The binder covers a patch of loops on bacterial pyruvate formate-lyase 1-activating enzyme, where hydrophobic side chains lie between charged ones. It is a 91-residue minibinder that meets this surface with helices 1 and 3. All structures and binding changes here come from computation, and none is measured in the lab.

Target sequence: MDERETLMLGGLTPFTTIDFPGRLAAVVFCQGCPWRCSYCHNPHLLTARTVSQAPSLSWEAVLAWLETRCGLLDGIVFSGGEPLLQRGLPQAAASVRDMGFAVALHTAGPYPQRLERILPLVDWVGFDIKAPFDAYYSVTGATGSKARESLAMLLSSGVNHELRFTLAPALDSNAIIRLADELAGLGVQRLVLQIHRKHGQSDPVPAEQLLAAVAERIPDFMVR

Starting binder sequence: MTNEEKLEFYKKQAKRIVTIMLNEIPKDDEAEEKIKYLKKKMPKVFEKLYKKYKKKIEKVKPKYVAYLFEEFAKEVVFDFDKYTEKFNKMR

The two are predicted to dock like this:
Amino acid sequence: MDERETLMLGGLTPFTTIDFPGRLAAVVFCQGCPWRCSYCHNPHLLTARTVSQAPSLSWEAVLAWLETRCGLLDGIVFSGGEPLLQRGLPQAAASVRDMGFAVALHTAGPYPQRLERILPLVDWVGFDIKAPFDAYYSVTGATGSKARESLAMLLSSGVNHELRFTLAPALDSNAIIRLADELAGLGVQRLVLQIHRKHGQSDPVPAEQLLAAVAERIPDFMVR
Amino acid sequence: MTNEEKLEFYKKQAKRIVTIMLNEIPKDDEAEEKIKYLKKKMPKVFEKLYKKYKKKIEKVKPKYVAYLFEEFAKEVVFDFDKYTEKFNKMR
Repeated sequence: MDERETLMLGGLTPFTTIDFPGRLAAVVFCQGCPWRCSYCHNPHLLTARTVSQAPSLSWEAVLAWLETRCGLLDGIVFSGGEPLLQRGLPQAAASVRDMGFAVALHTAGPYPQRLERILPLVDWVGFDIKAPFDAYYSVTGATGSKARESLAMLLSSGVNHELRFTLAPALDSNAIIRLADELAGLGVQRLVLQIHRKHGQSDPVPAEQLLAAVAERIPDFMVR
Repeated sequence: MTNEEKLEFYKKQAKRIVTIMLNEIPKDDEAEEKIKYLKKKMPKVFEKLYKKYKKKIEKVKPKYVAYLFEEFAKEVVFDFDKYTEKFNKMR
């Protein structure tokens, strides 16, 4: 394997039923993320390097392991920090496809040109919208322009996908409605709203009114 | 997709889930007995789950079949783990 084309990995989930709809898959968690989201669920994956520890999981070892899963799994999910950070992602996706696996990508879309290059190798995308695009700085530390560009590119590509947005209790309801308006203007017809919970207790927000407003703009949405 | 095709998708995938999970069982002295136990229990779990989900499967639009399957699949995994734990406690 070319050194420039290997992946830096932070983990492997050997079996998932939920990360690739319709497919039985494994998840490869890529190391590194360009963003520092206040709600990151995988903070151990934020650094782009593994200088503090012995080598964890090599891409070569994952490929060898995947040979034992031919005929059992349908595909592999590239997730993690941000898979698009990895220069080796297109070759890794091609290798997995050459073995007969379908490919899914979980991404927040910080690299539109890299997304465009890999989409021909991807069967499904889980796209994470981190905030209303005009509020991205407060959540990610970056502007929303790259994520918006990536979303537009994904929508025009015809690749099957799921758009996901977490309803954080600190987010302004009007900002969420503005996001729904913008998504509707891009032709988005389906959205997954993820409910944020803190200590098992929901914040006292007018969820029914907000959900009704979102539904007026995006006809096929679901709450999870 | 017909209702028959939706149901066959669920049946095929449920059997595949169990096959994959059986392959993940550590190959220790108890593995053969554990696999035999689980192969006996899981068909009964499938019949219960098919009855539970029958109306939902018949009503689900083809584009949402995979998403409804996520709910079903979580229950298959949960029951597999439950019976694995029951086996371990018996030993």

Each step edits the baseline, the best design so far, and is compared with it. Residues belong to the binder unless marked as the target's.

Do p.Tyr64His and p.Ala66Gly together cost any binding to the target?

Result: Yes, predicted binding falls, and the start remains the baseline. On helix 3, Tyr64 rests against target Arg190 and hydrogen-bonds to target Asp220, while Ala66 sits on target Pro21. The variant cannot be placed reliably. A smaller ring or a helix loosened by glycine could be responsible.

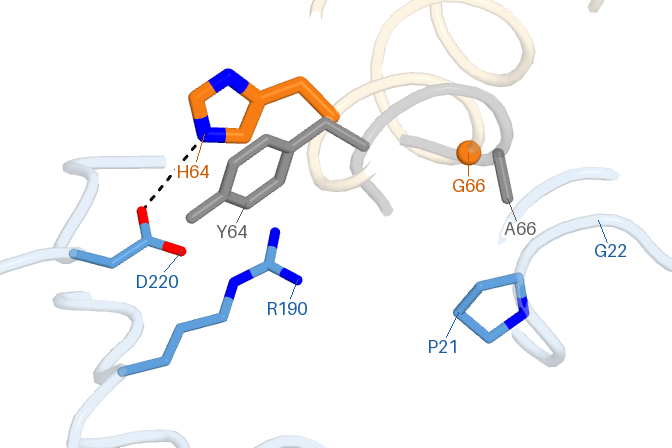
Edits p.Tyr64His and p.Ala66Gly near target Pro21, Arg190 and Asp220, with old side chains gray, new ones orange and target residues blue. Each close-up shows one of several predicted models, with close polar atoms joined by dashes; the text goes by what most predictions agree on, which may be fewer bonds.

Does p.Gln13Met weaken the interaction between binder and target?

Result: No, the modelled interaction is essentially unaffected, and the edit is not kept. Gln13, on helix 1, only grazes target Gly22, Leu24 and Asp74. Methionine settles against target Arg23 and Leu24, but Lys74 leaves target Ile18, perhaps offsetting the gain.

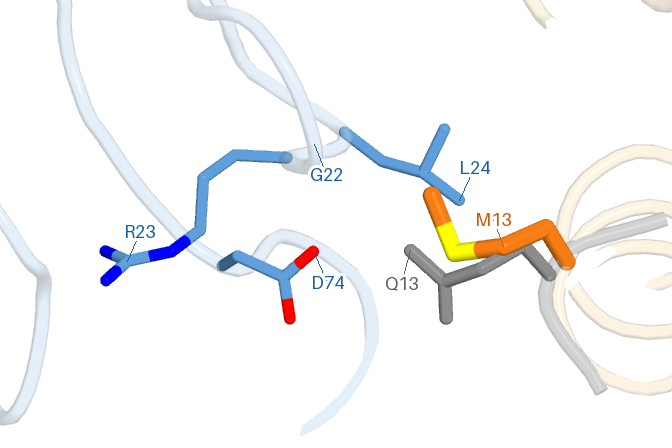
Edit p.Gln13Met beside target Gly22, Arg23, Leu24 and Asp74.

What does p.Ile20Val do to binding?

Result: Nothing notable; predicted binding holds steady, and the baseline stands. Ile20, on helix 1, nestles among target Phe15, Leu24 and Leu72. Valine trades target Leu24 for Leu73, suggesting that this hydrophobic cluster accepts a slightly smaller nonpolar side chain.

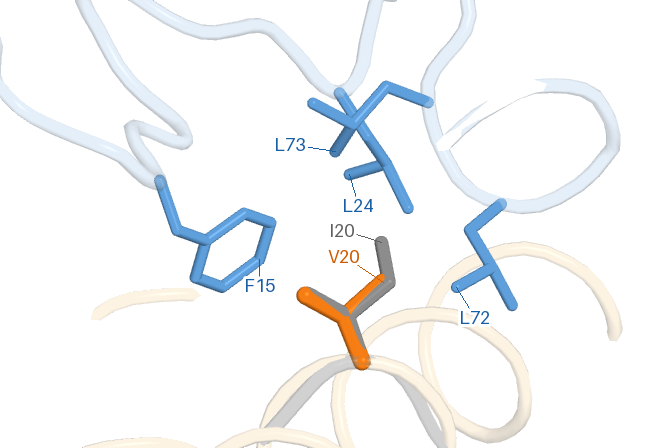
Edit p.Ile20Val among target Phe15, Leu24, Leu72 and Leu73.

Is binding gained or reduced with p.Arg16Trp?

Result: Sharply reduced in the prediction, so arginine stays. From helix 1, Arg16 lies along target Leu24, hydrogen-bonds to the backbone of target Leu72 and forms a salt bridge with target Asp74. The variant has no dependable bound position, probably because a rigid, uncharged ring cannot reproduce those polar links.

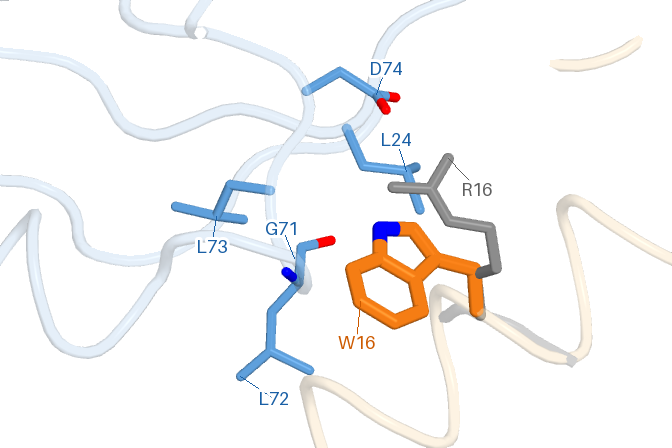
Edit p.Arg16Trp overlaid on the baseline pose, near target Leu24, Leu72 and Asp74.

Is the variant with p.Asn23Ile and p.Tyr67Asp affinity-enhancing, affinity-reducing or neutral?

Result: Affinity-enhancing, as computed, and both edits enter the baseline. On helix 1, Asn23 hardly reaches target Leu72, whereas isoleucine makes nonpolar contact with it. On helix 3, position 67 exchanges contact with target Pro21 and a hydrogen bond to target Glu162 for a salt bridge with target Arg190.

Elsewhere, Glu24 meets target Pro14 and Phe69 meets target Leu24, while Ile17 leaves target Thr17 and Tyr64 leaves target Arg190. Either edit, or both, could supply the gain.

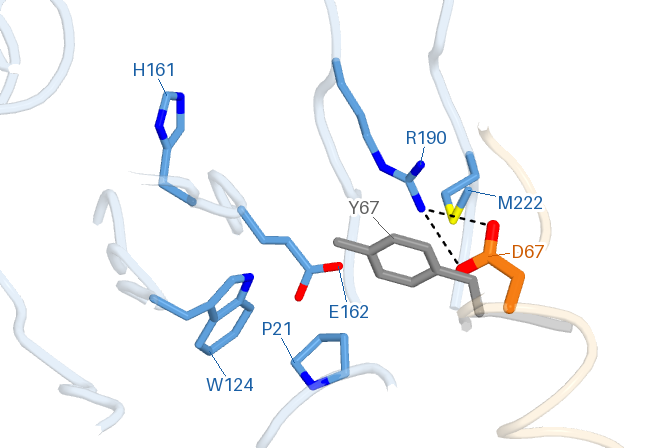
Edit p.Tyr67Asp near target Pro21, Glu162 and Arg190.

Does p.Ile20Lys hurt binding?

Result: Yes, predicted binding suffers badly, and the edit is dropped. Isoleucine contacts target Phe15, Leu24 and Leu72, while the lysine variant yields no trustworthy pose. Since valine is tolerated, the likely problem is burying a charge among hydrophobic groups.

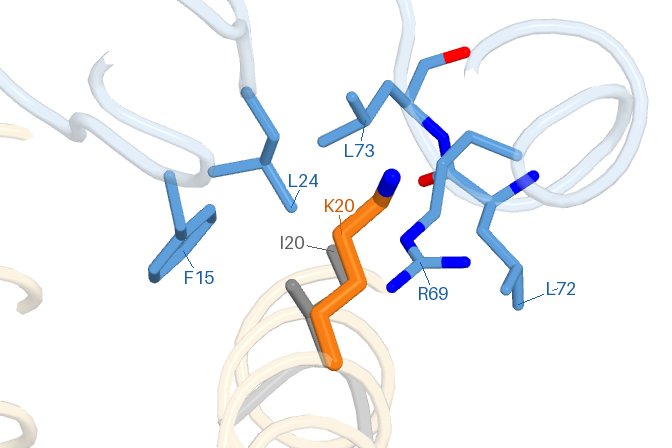
Edit p.Ile20Lys overlaid on the baseline pose, near target Phe15, Leu24 and Leu72.

Does p.Lys63Asn cost anything in binding?

Result: No cost is predicted, and the baseline is unchanged. In this baseline, Lys63 on helix 3 only skims target Arg190 and Asp220, and asparagine just brushes that arginine. There seems to be little to lose.

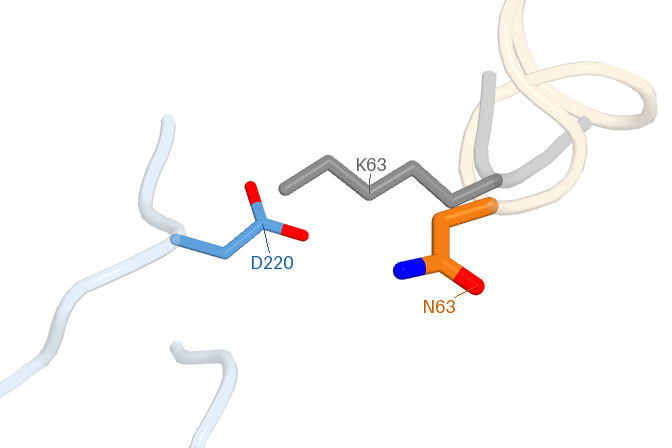
Edit p.Lys63Asn beside target Asp220.

Do p.Glu24Asp and p.Lys74Leu weaken the interaction?

Result: Yes, the modelled interaction weakens, and neither is kept. On helix 1, the shorter Asp24 retains the salt bridge with target Arg69 but loses target Pro14. On helix 3, Leu74 touches target Ile18 as lysine does. Ile20 also loses target Leu24, and Asp67 its bridge to target Arg190. The two edits' effects cannot be separated.

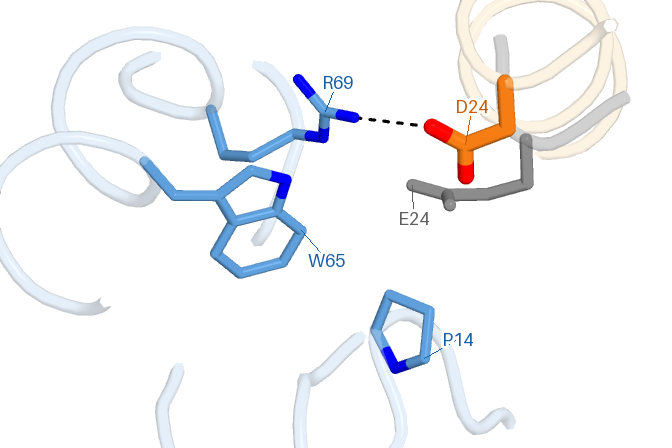
Edit p.Glu24Asp near target Pro14, Trp65 and Arg69.

What does p.Met21Gln do to binding?

Result: It strengthens predicted binding and joins the baseline. Met21, on helix 1, leans on target Phe15, whereas glutamine makes no lasting target contact here. Thr19 gains target Leu72 and Ile20 loses target Leu24. These contacts do not readily explain the improvement.

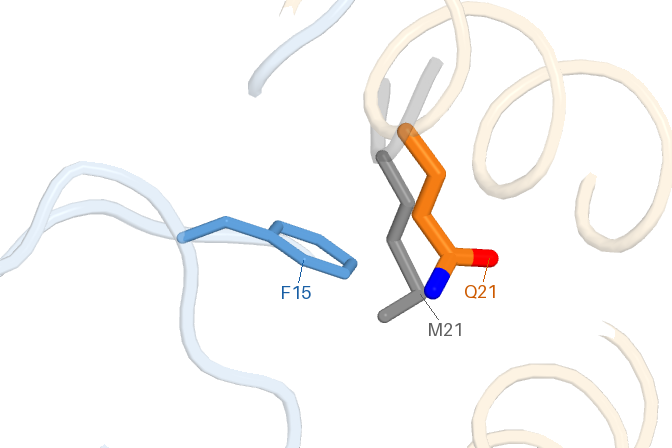
Edit p.Met21Gln beside target Phe15.

Is binding gained or reduced with p.Gln13Phe?

Result: Greatly reduced, as modelled, so glutamine stays. Phenylalanine presses on target Leu24, which glutamine scarcely reaches, and Phe69 loses its own contact with that leucine. Flexible methionine is tolerated at position 13, so the rigid ring may be crowding the site.

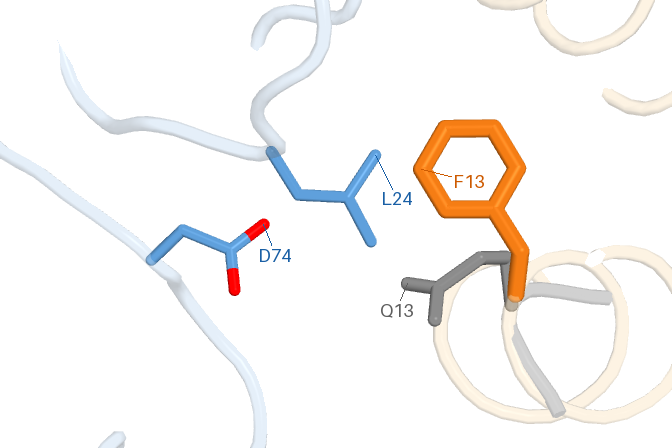
Edit p.Gln13Phe near target Leu24 and Asp74.

Does p.Lys63Pro count as affinity-enhancing, affinity-reducing or neutral?

Result: Neutral in the prediction, and it is not carried forward. In the current baseline, Lys63 forms a salt bridge with target Asp220. Proline makes only glancing contact with target Arg190 and Asp220, but Tyr64 gains a hydrogen bond to that aspartate, which may compensate.

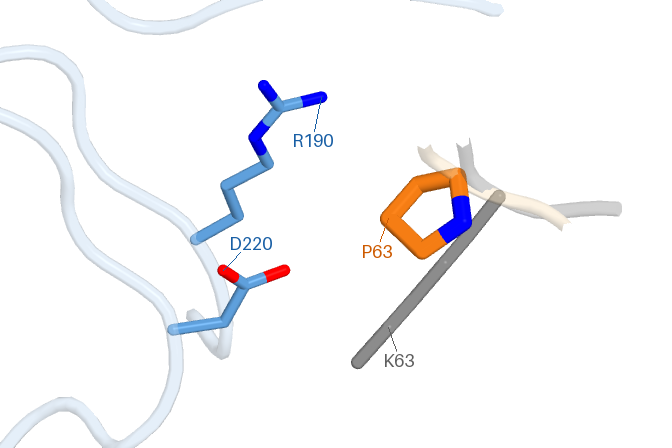
Edit p.Lys63Pro near target Arg190 and Asp220.

Do p.Arg16Leu and p.Ile23Tyr hurt binding?

Result: Yes, computed binding drops steeply, and the baseline stands. No reliable complex emerges. Ile23 has only slight contact with target Arg69 and Leu72 in this baseline, whereas Arg16 makes polar links to target Leu72 and Asp74 that leucine cannot. The tryptophan result points toward the lost arginine, though tyrosine may contribute.

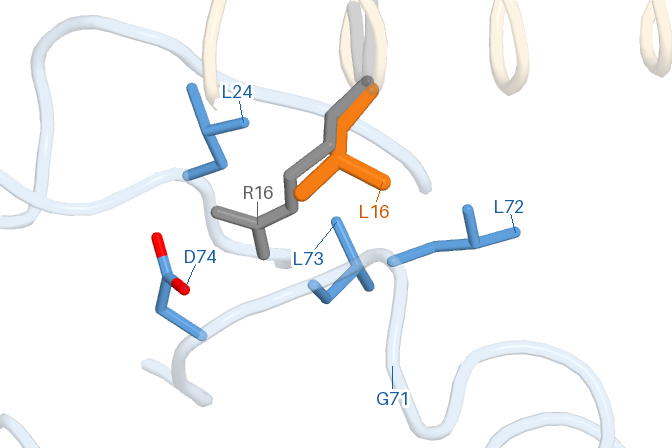
Edit p.Arg16Leu overlaid on the baseline pose, near target Leu24, Leu72 and Asp74.

Do p.Thr19Tyr and p.Lys63Asn cost any binding?

Result: Yes, much predicted binding is lost, and both are dropped. On helix 1, Tyr19 contacts target Leu72 as threonine does. Asn63 replaces the bridge to target Asp220 with a backbone hydrogen bond to target Arg190. Gln21 gains target Phe15, and Tyr64 a hydrogen bond to target Asp220, so the contacts leave the loss unexplained. Because p.Lys63Asn alone is neutral on an earlier baseline, tyrosine's bulk is the likelier cause.

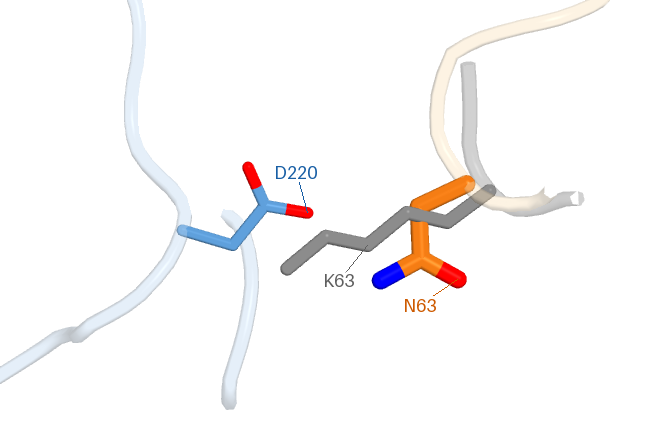
Edit p.Lys63Asn with target Asp220.

Does p.Glu70Thr weaken the interaction?

Result: No, the modelled interaction tightens greatly, and the edit enters the baseline. On helix 3, threonine keeps glutamate's contact with target Ile18 and adds a hydrogen bond to the backbone of target Gly22. Gln21 also meets target Phe15, and Tyr64 rests against target Asp220 and hydrogen-bonds to it. A short side chain with a hydroxyl plausibly fits this loop better than a long, charged one.

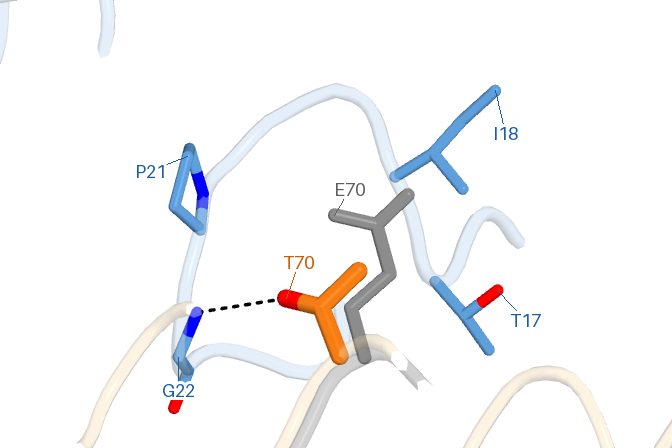
Edit p.Glu70Thr among target Thr17, Ile18, Pro21 and Gly22.

What do p.Ile17Ala and p.Ala66Asp do to binding?

Result: They weaken predicted binding severely, and neither is kept. On helix 1, Ala17 still touches target Phe15 and Leu24, but offers less nonpolar surface than isoleucine. Position 66 shifts from target Pro21 to Gly22, and Gln13 gains a hydrogen bond to target Asp74. Thinner packing, a charge against the loop, or both may be responsible.

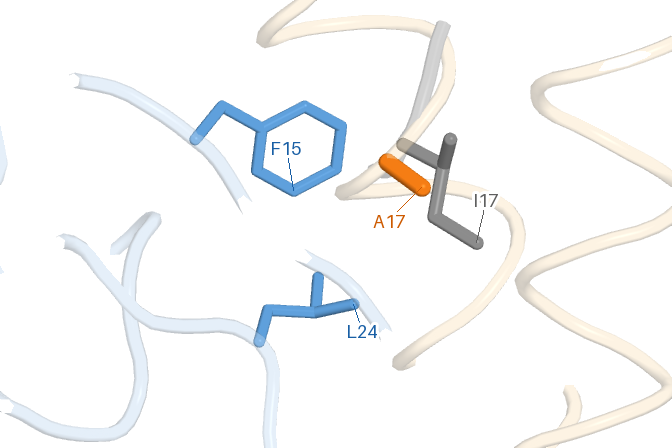
Edit p.Ile17Ala beside target Phe15 and Leu24.

Is binding gained or reduced with p.Ala66Ile?

Result: Neither; computed binding is about the same, and alanine stays. Both side chains sit on target Pro21. With isoleucine, Tyr64 loses its hold on target Asp220 and Phe69 leaves target Leu24, so any benefit from the larger group may be cancelled nearby.

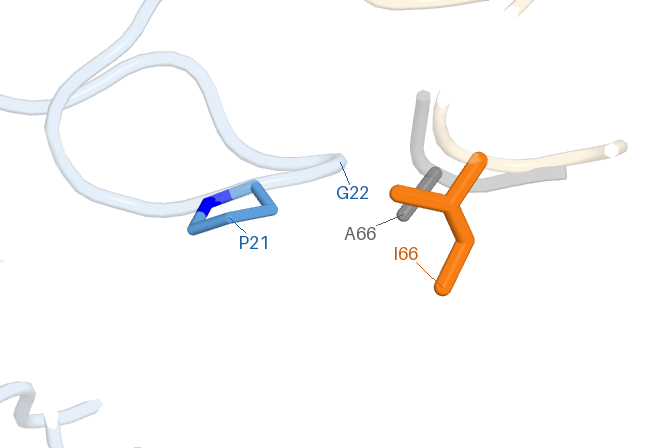
Edit p.Ala66Ile beside target Pro21 and Gly22.

The best design overall carries p.Met21Gln, p.Asn23Ile, p.Tyr67Asp and p.Glu70Thr. It is predicted to bind far better than the start, and its interface is modelled with confidence.

Final binder sequence: MTNEEKLEFYKKQAKRIVTIQLIEIPKDDEAEEKIKYLKKKMPKVFEKLYKKYKKKIEKVKPKYVADLFTEFAKEVVFDFDKYTEKFNKMR

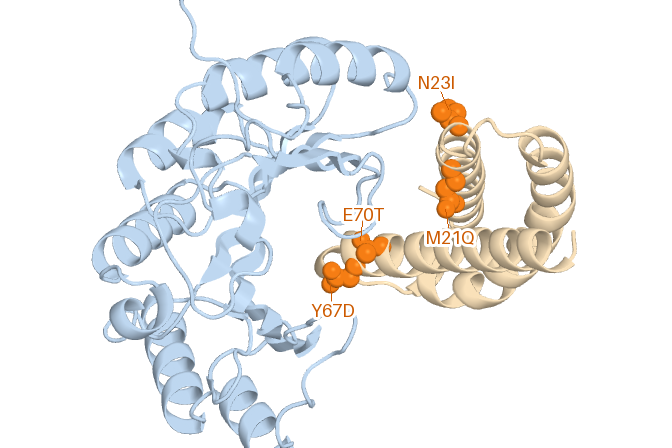
The whole final complex, with the target pale blue, the binder pale orange and side chains that differ from the start as orange spheres.

What does this target want from a binder?

On helix 1, the predictions favor arginine at position 16, reaching target Asp74 and the backbone of target Leu72, and an aliphatic side chain at 20, against target Phe15 and Leu72. Ile17 on target Phe15 and Leu24, Ile23 near target Leu72, and Glu24 at target Pro14 and Arg69 also appear useful, though the evidence comes from paired edits. Glutamine is preferred to methionine at 21, for unclear reasons.

On helix 3, they favor threonine at 70, bonded to the backbone of target Gly22. Paired edits lend weaker support to Asp67 opposite target Arg190 and Tyr64 opposite target Asp220. Position 66 accepts alanine or isoleucine against target Pro21, and position 63 tolerates losing its charge. Phe69, Ala73 and Lys74 complete the packing against the loop.

The predictions argue against replacing Arg16, putting lysine at 20 or adding an aromatic ring at 13 and probably 19. Less certainly, they discourage shortening the side chains at 17 or 24, or placing glycine or aspartate at 66.